Student: The target is a bacteriophage protein, with this sequence: MRTTKATHAVERLKARSGNPQYAAVAMPGGLFYLVDRSGGTAEKRCEPLPLDEFVKFVDEFGPKKPRKVSKLDLAFEAQINKRKG

The starting antibody Fv is: VH: QVQLVQSGAEVKKPGASVKVSCKASGYTFTDYSMHWVRQAPGQGLEWMGRILTLIGLVKYAPRLQDRVTMTRDTSTSTVYMELSSLRSEDTAVYYCARYSFNRGMDYWGQGTTVTVSS VL: DVVMTQSPLSLPVTLGQPASISCKSSQSVEFDPGLTFLHWFQQRPGQSPRRLIYKVSDRSSGVPDRFSGSGSGTDFTLKISRVEAEDVGVYYCMQGRNLSHTFGQGTRLEIK

This is the structural model for those sequences.
């Protein structure tokens, strides 16, 4: 099963936060939660949520405006944007 | 220095409502959900519900969902629990607790005593 | 609702002796991949509860190593290897598998 909406929300978070260690984790029943691996262990940042609520949560999570981007960050975004959901 | 400081004790009559506050400090308020747990005199702990402080999304215990409302104010890092149509069996200590996903309630408020009597 | 049943409800123990508290759930509290939403809390007289153990066996910061948790599926145990006077209080298990959480009835530990 594809989780494109969830993945795209996390990619937006990575871009605006400058932290590439965020990920969405799928669970049974169509639920998702957010993890952050930047602190050396996978830290879970929300309770499991249905897809649309997960996307709303992730889009509100972290900084509201884009961080100053590096050339590396732009390459990541370009690579992500080539993919189809 | 995570702290959860709750509002003071309340005495109410049956049929009234009570609103308990829980002010958080020492951490990023919107990074954790807030849960409410109550304990009647001499009784065990009863989970009441929780609010995701980031987006305001609530989940209530089924037995209480018709009478409980949870809200938050991110500008003051405060969560509120309101219980309406009070009955004598709602007499309890009400706790707020910060919830760390899959790890349970890691920090608890001091508790707020609500007494419902005629 | 998942019902959590503790036994015993009252546990008198001699100082320095071990104690064991059982917690059984009416249905499994485990998720794939291996996530178990089973936690233990201690409430000393006159105090708010505090978390002792999370995820079955992980000790919270500041909890002495004489406390340990174990179990799987529906059967879980909290053990205290040598009971001390400060261990007096009520112990609760809690499940959080779904969005709805439930506590066991509590086990009152007392020094006899």
């Amino acid at each position: 099963m594809r989780t494109t909406k969830a993945t795209h929300a996390v990619e937006r978070l990575k871009a605006r936060s400058g932290n590439p260690q965020y990920a969405a984790v799928a669970m049974p029943g169509g639920l998702f939660y957010l993890v952050d691996r930047s602190g050396g262990t996978a830290e879970k940042r929300c309770e499991p949520l249905p897809l649309d609520e997960f996307v709303k949560f992730v889009d509100e999570f972290g900084p509201k405006k884009p961080r100053k981007v590096s050339k590396l960050d732009l390459a990541f975004e370009a690579q992500i944007n080539k993919r189809k959901g | 220095q995570v702290q959860l400081v709750q509002s003071g004790a309340e005495v109410k009559k049956p049929g009234a409502s009570v609103k308990v506050s829980c002010k958080a400090s020492g951490y990023t308020f919107t990074d954790y959900s807030m849960h409410w747990v109550r304990q009647a005199p001499g009784q065990g702990l009863e989970w009441m519900g929780r609010i995701l402080t980031l987006i305001g999304l609530v989940k209530y215990a089924p037995r209480l969902q018709d009478r409980v409302t949870m809200t938050r104010d991110t500008s003051t890092s405060t969560v509120y629990m309101e219980l309406s149509s009070l009955r004598s069996e709602d007499t309890a200590v009400y706790y707020c607790a910060r919830y760390s996903f899959n790890r349970g309630m890691d920090y608890w408020g001091q508790g707020t005593t609500v007494t419902v009597s005629s | 609702d998942v019902v959590m049943t503790q036994s015993p409800l009252s546990l008198p123990v001699t100082l320095g002796q071990p104690a064991s508290i059982s917690c059984k759930s009416s249905q499994s509290v485990e998720f794939d991949p291996g996530l178990t939403f089973l936690h233990w809390f201690q409430q000393r007289p006159g105090q708010s509860p505090r978390r002792l153990i999370y995820k079955v066996s992980d000790r919270s910061s500041g909890v002495p190593d004489r406390f340990s948790g174990s179990g799987s599926g529906t059967d879980f145990t909290l053990k205290i290897s040598r009971v001390e006077a400060e261990d007096v209080g009520v112990y609760y298990c809690m499940q959080g598998r779904n969005l709805s959480h439930t506590f066991g009835q509590g086990t009152r530990l007392e020094i006899k």

Tutor: All the structures we discuss are computed predictions, and each outcome is judged from the modelled interface rather than measured.

Student: Numbering sequentially along each chain, what does heavy-chain L54R do?

Tutor: It is predicted to bind worse than the starting design, which remains our template. Leu54, in CDR-H2, rests against the target's Phe57, Glu60 and Phe61, whereas the arginine variant cannot be placed reliably. A charged group probably suits those aromatic rings poorly.

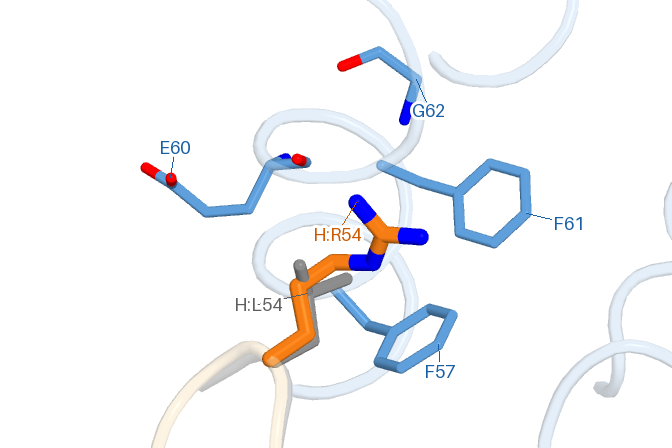
Heavy-chain L54R is overlaid on the template's pose, with the old side chain gray, the new one orange, and target Phe57, Glu60 and Phe61 blue. In every panel, a dashed line is a polar contact in that particular model; the discussion ignores those that don't recur across predictions.

Student: What about heavy-chain L57V, in the same loop?

Tutor: Computed binding goes up, and this variant becomes the template. Valine touches the target's Glu53 as leucine does, and light-chain Leu99 gains contact with target Pro48. The shorter side chain may let the antibody settle more comfortably.

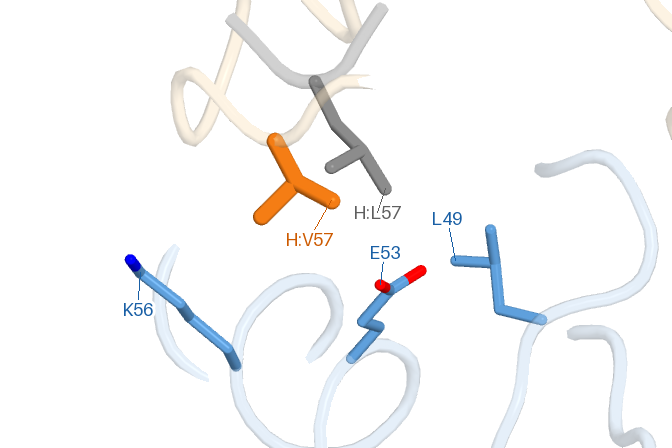
Heavy-chain L57V is shown with target Leu49, Glu53 and Lys56.

Student: And heavy-chain I55D?

Tutor: It comes out far behind in the prediction. Ile55 lies against Lys56, Phe57 and Glu60 on a target helix, and with aspartate there is no dependable pose. Losing a hydrophobic side chain and putting negative charge near target Glu60 could both contribute.

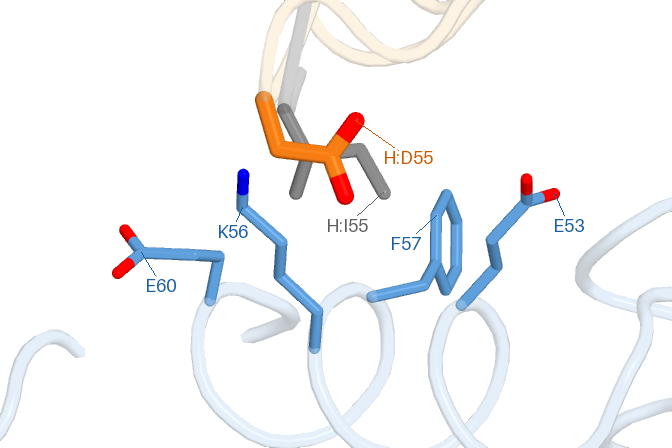
Heavy-chain I55D is overlaid on the template's pose beside target Lys56, Phe57 and Glu60.

Student: How does heavy-chain L54N fare?

Tutor: Computed binding goes down sharply. Asparagine still reaches the target's Phe57 but gives up Glu60 and Phe61. Light-chain Leu99 also leaves target Pro48, although the heavy-chain Ile55 backbone gains a hydrogen bond to target Lys56. Together with the arginine variant, this suggests that the patch prefers a nonpolar partner.

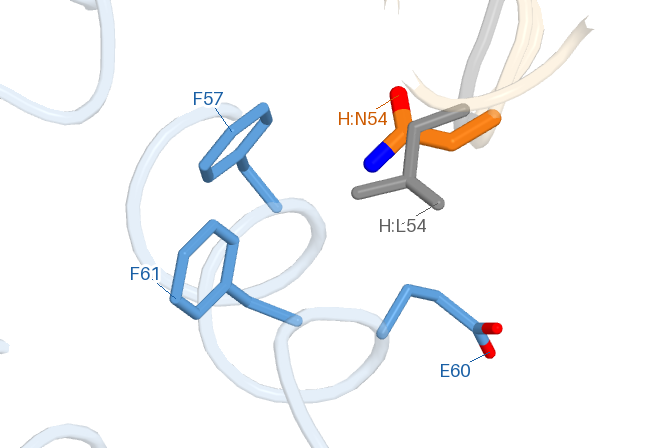
Heavy-chain L54N appears with target Phe57, Glu60 and Phe61.

Student: What happens with light-chain S100P, in CDR-L3?

Tutor: It is predicted to bind better and is carried forward. Neither serine nor proline touches the target consistently, so the effect is presumably indirect, perhaps through a stiffer loop. Hydrogen bonds appear from the heavy-chain Ile55 backbone to target Lys56, and from heavy-chain Asn102 to the backbone of target Lys44. Meanwhile, heavy-chain Leu52 loses target Glu47, and light-chain Leu99 loses target Pro48.

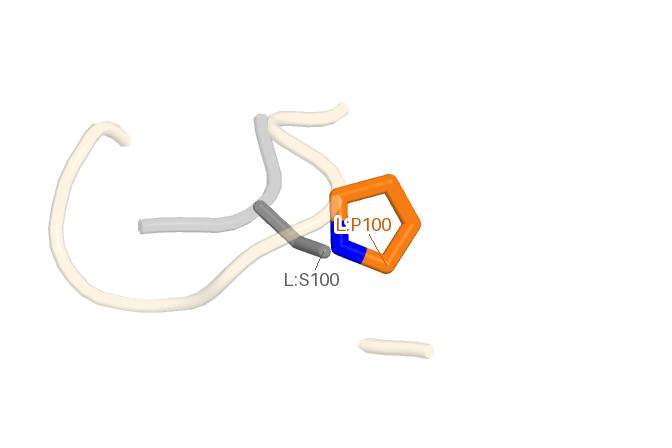
Light-chain S100P is shown with the earlier binder overlaid on the new pose and no target residue nearby.

Student: And heavy-chain R50N, in CDR-H2?

Tutor: That variant falls far behind in the prediction. Arg50 forms a salt bridge with the target's Glu47, which the short, neutral asparagine hardly reaches. The antibody shifts and its contacts rearrange, including a new salt bridge from heavy-chain Arg103 to target Glu43, but that apparently cannot replace the original pairing.

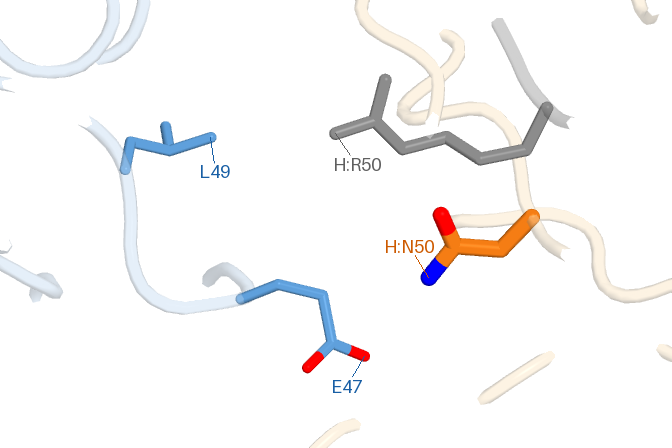
Heavy-chain R50N is drawn with target Glu47 and Leu49.

Student: Suppose heavy-chain T28D, L54Y and F101I come together?

Tutor: Predicted binding is much worse. In the template, Thr28 in CDR-H1 has no steady partner, Leu54 covers the target's aromatic patch, and Phe101 in CDR-H3 meets target Lys44, Cys46, Glu47 and Pro48. The variant has no trustworthy pose, and we cannot assign the loss to any single substitution.

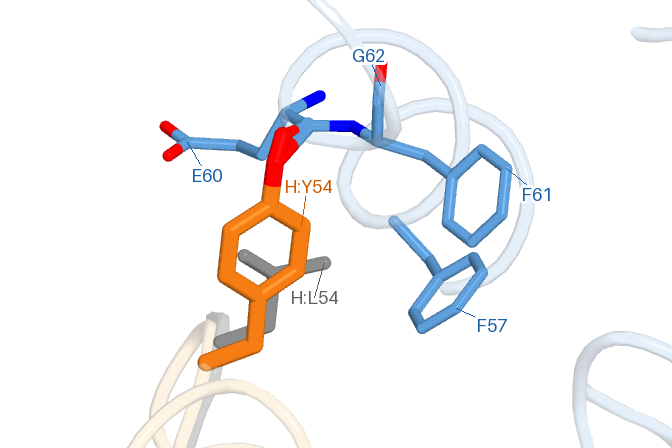
Heavy-chain L54Y is shown near target Phe57, Glu60 and Phe61.

Student: What does heavy-chain L52I do?

Tutor: It comes out ahead in the prediction, giving a new template. Leu52 in CDR-H2 touches only the target's Leu49, while isoleucine, in a shifted pose, also reaches Glu47 and Phe57. The two side chains are the same size, so branching closer to the backbone seems to fit this surface better.

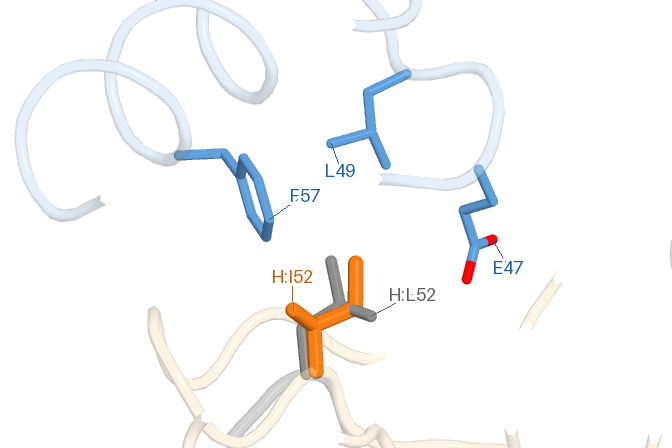
Heavy-chain L52I appears with target Glu47, Leu49 and Phe57.

Student: How about light-chain G34D, in CDR-L1?

Tutor: Computed binding goes down. Neither residue has a lasting target contact, but the pose moves. Light-chain Phe31 loses target Tyr33 and Lys44, and heavy-chain Asn102 loses its hydrogen bond, although the heavy chain gains contacts with target Glu47 and Tyr33. Glycine may allow a loop shape that aspartate disfavors.

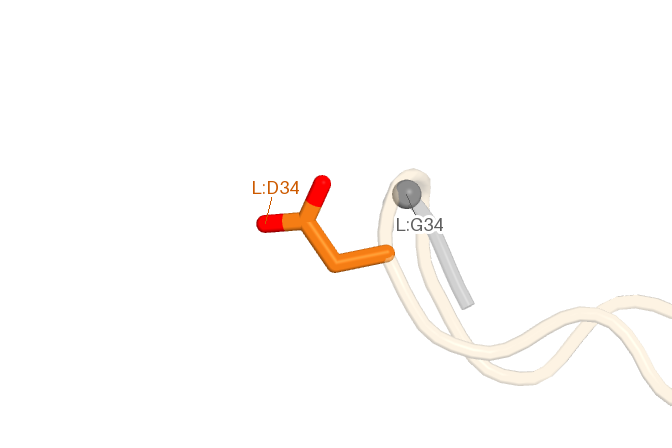
Light-chain G34D is shown with the template overlaid on the new pose and no target residue in range.

Student: And light-chain E30V?

Tutor: Predicted binding is about the same, so the template stays. Neither glutamate nor valine engages the target steadily from this CDR-L1 position, which may be why removing the charge matters little.

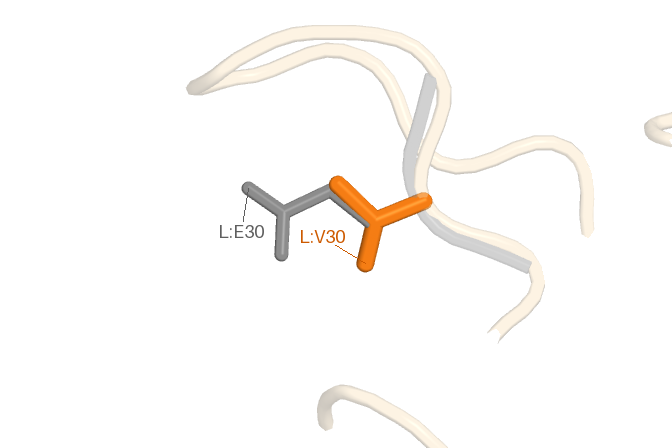
Light-chain E30V appears with the template superimposed on the new pose and no target residue close by.

Student: What about light-chain D32V, in that loop too?

Tutor: It is predicted to bind far worse. Asp32 makes a salt bridge with the target's Lys44, while valine finds no stable contact. The hydrogen bond from heavy-chain Asn102 to that lysine's backbone also disappears. Unlike light-chain Glu30, this acid has a partner, which likely explains the difference.

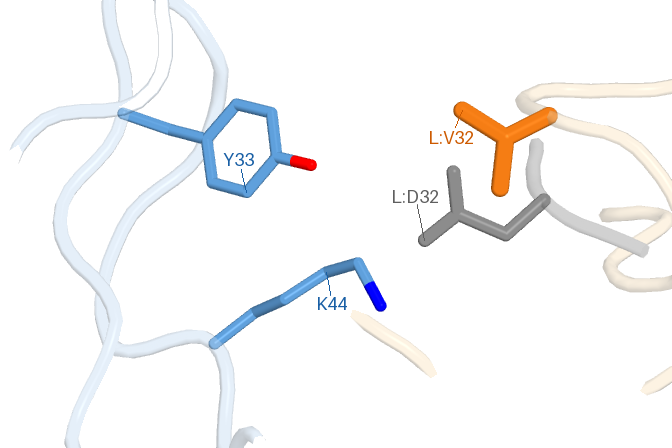
Light-chain D32V is drawn with target Tyr33 and Lys44.

Student: How does heavy-chain I55H compare with the template?

Tutor: Computed binding drops steeply. Ile55 fits against target Lys56, Phe57 and Glu60, with its backbone hydrogen-bonded to Lys56, whereas the histidine variant's placement is uncertain. Like aspartate, histidine is more polar and differently shaped, so this site appears to favor an aliphatic side chain.

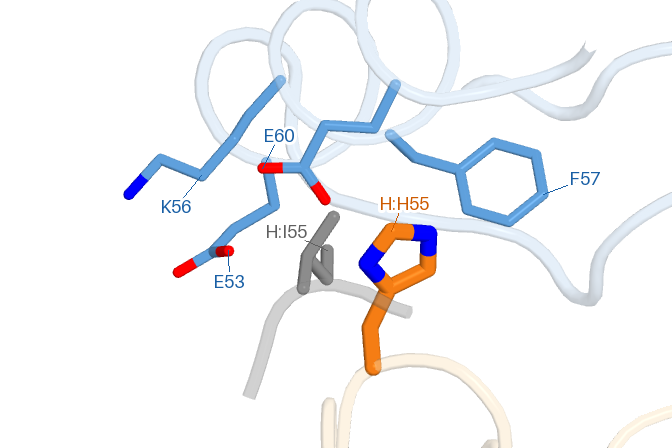
Heavy-chain I55H is shown with target Glu53, Lys56, Phe57 and Glu60.

Student: And light-chain F31L?

Tutor: The prediction puts it far behind. Phe31 in CDR-L1 spans the target's Met27, Tyr33, Lys44 and Pro48, but leucine keeps only Met27 and Tyr33. The pose shifts, and heavy-chain Asn102 loses its hydrogen bond. Hydrophobicity alone seems insufficient here without the breadth of the ring.

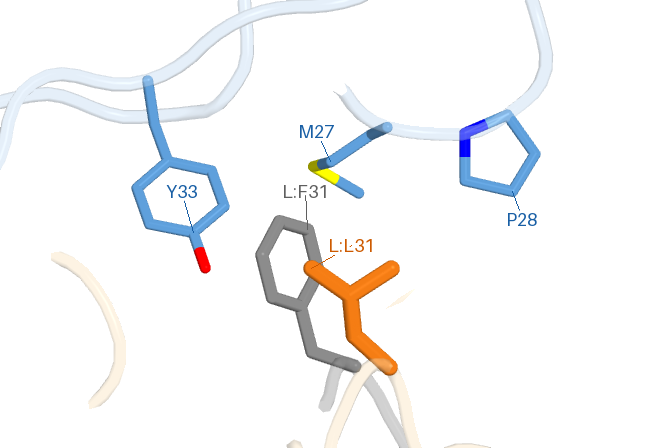
Light-chain F31L appears near target Met27, Pro28 and Tyr33, with the template overlaid on the new pose.

Student: What does the same exchange do at light-chain F37L?

Tutor: Computed binding is essentially unchanged, and the template is kept. Neither side chain at this CDR-L1 position has a persistent target contact, so this ring appears dispensable.

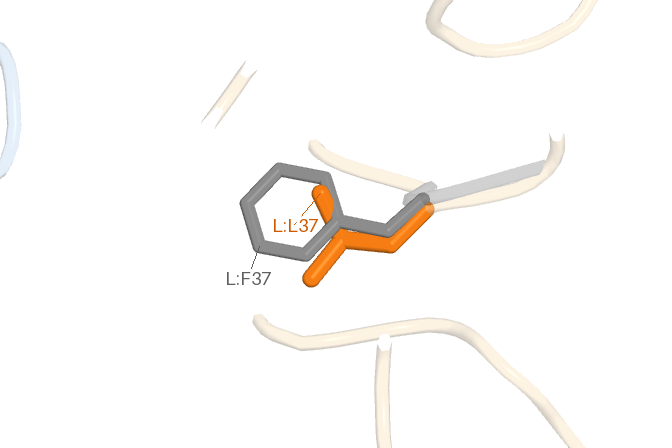
Light-chain F37L is shown with the template laid over the new pose and no target residue near enough to draw.

Student: What about heavy-chain N102S with light-chain F31E and D32R?

Tutor: Together they are predicted to bind much worse. In a shifted pose, heavy-chain Ser102 only grazes target Lys44, where asparagine makes a hydrogen bond. Light-chain Glu31 retains just target Met27, and light-chain Arg32 hydrogen-bonds to target Tyr33 in place of the Lys44 salt bridge. Light-chain Leu35 loses that lysine too. Dismantling its surroundings is a plausible cause, though the substitutions' shares cannot be separated.

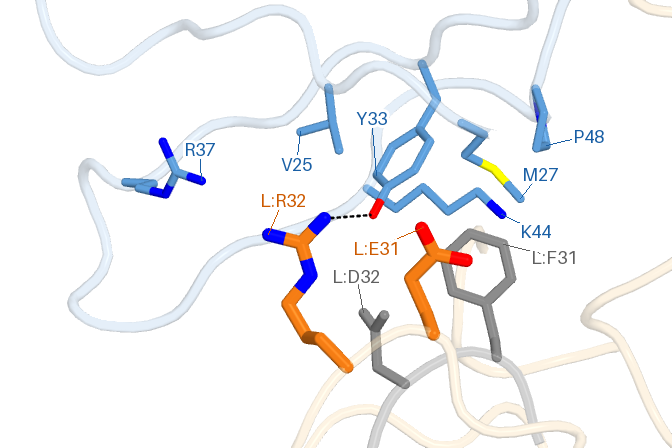
Light-chain F31E and D32R are drawn with target Met27, Tyr33, Lys44 and Pro48.

Student: And heavy-chain F101L with light-chain L35N and F37L?

Tutor: Computed binding goes up, and all three enter the template. Heavy-chain Leu101 keeps target Lys44, Cys46 and Glu47 while exchanging Pro48 for Arg45. Light-chain Asn35 only brushes target Lys44, which leucine leans against, and light-chain Leu37 still has no steady partner. Heavy-chain Asn102 loses its hydrogen bond, so that bond seems inessential. These contacts do not clearly explain the gain or single out a substitution.

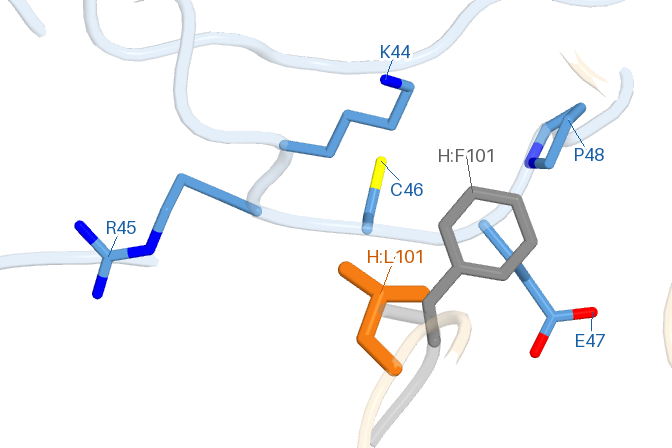
Heavy-chain F101L appears with target Lys44, Arg45, Cys46, Glu47 and Pro48.

Student: What if light-chain N35L puts that leucine back?

Tutor: It comes out about level in the prediction, so the template keeps Asn35. Leucine restores the fuller contact with target Lys44, but heavy-chain Leu101 loses target Arg45, Cys46 and Glu47, perhaps an even trade. Since light-chain F37L alone is also neutral, heavy-chain F101L is the likeliest source of the preceding gain, though no variant tests it alone.

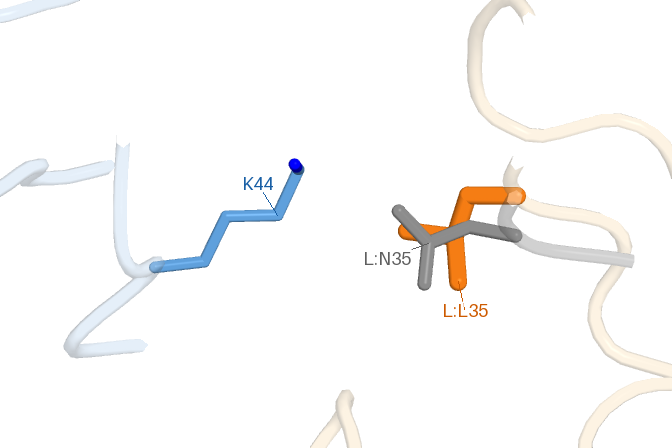
Light-chain N35L is shown beside target Lys44.

Student: How does heavy-chain I52M fare?

Tutor: It is predicted to bind worse. Methionine keeps the target's Leu49 and Phe57 but loses Glu47. As in the comparison with leucine, isoleucine's branch near the backbone seems to fill this spot better.

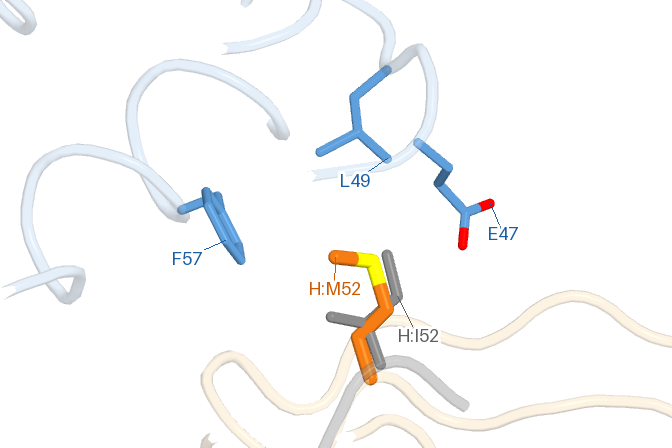
Heavy-chain I52M is drawn with target Glu47, Leu49 and Phe57.

Student: Which design is best overall?

Tutor: The template carrying heavy-chain L52I, L57V and F101L with light-chain L35N, F37L and S100P. It is predicted to bind far better than the starting design, with a confidently modelled interface.

Its sequence is: VH: QVQLVQSGAEVKKPGASVKVSCKASGYTFTDYSMHWVRQAPGQGLEWMGRIITLIGVVKYAPRLQDRVTMTRDTSTSTVYMELSSLRSEDTAVYYCARYSLNRGMDYWGQGTTVTVSS VL: DVVMTQSPLSLPVTLGQPASISCKSSQSVEFDPGNTLLHWFQQRPGQSPRRLIYKVSDRSSGVPDRFSGSGSGTDFTLKISRVEAEDVGVYYCMQGRNLPHTFGQGTRLEIK

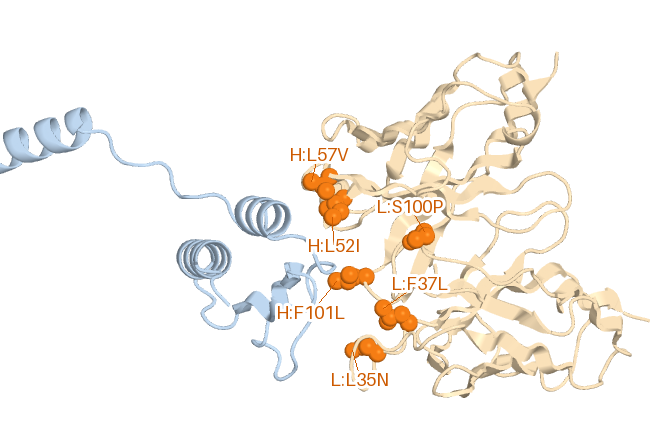
The whole final complex shows the target in pale blue, the binder in pale orange, and side chains that differ from the start as orange spheres.

Student: So what does this target want from a binder?

Tutor: The predictions favor hydrophobic contacts flanked by matched charges. The charges are heavy-chain Arg50, facing target Glu47, and light-chain Asp32, facing target Lys44.

On the heavy chain, they favor aliphatic side chains of particular shapes: Ile52 against target Glu47, Leu49 and Phe57; Leu54 against target Phe57, Glu60 and Phe61; and Ile55 and Val57 along the target helix. Heavy-chain Leu101 appears to suit the target loop from Lys44 to Glu47. On the light chain, they favor the broad ring of Phe31 across target Met27, Tyr33, Lys44 and Pro48, with Gly34 and Pro100 probably helping through loop shape. Light-chain positions 30, 35 and 37 tolerate the substitutions tried.

The predictions argue against removing either salt bridge, putting polar or charged side chains at heavy-chain 54 or 55, or giving up the ring at light-chain 31.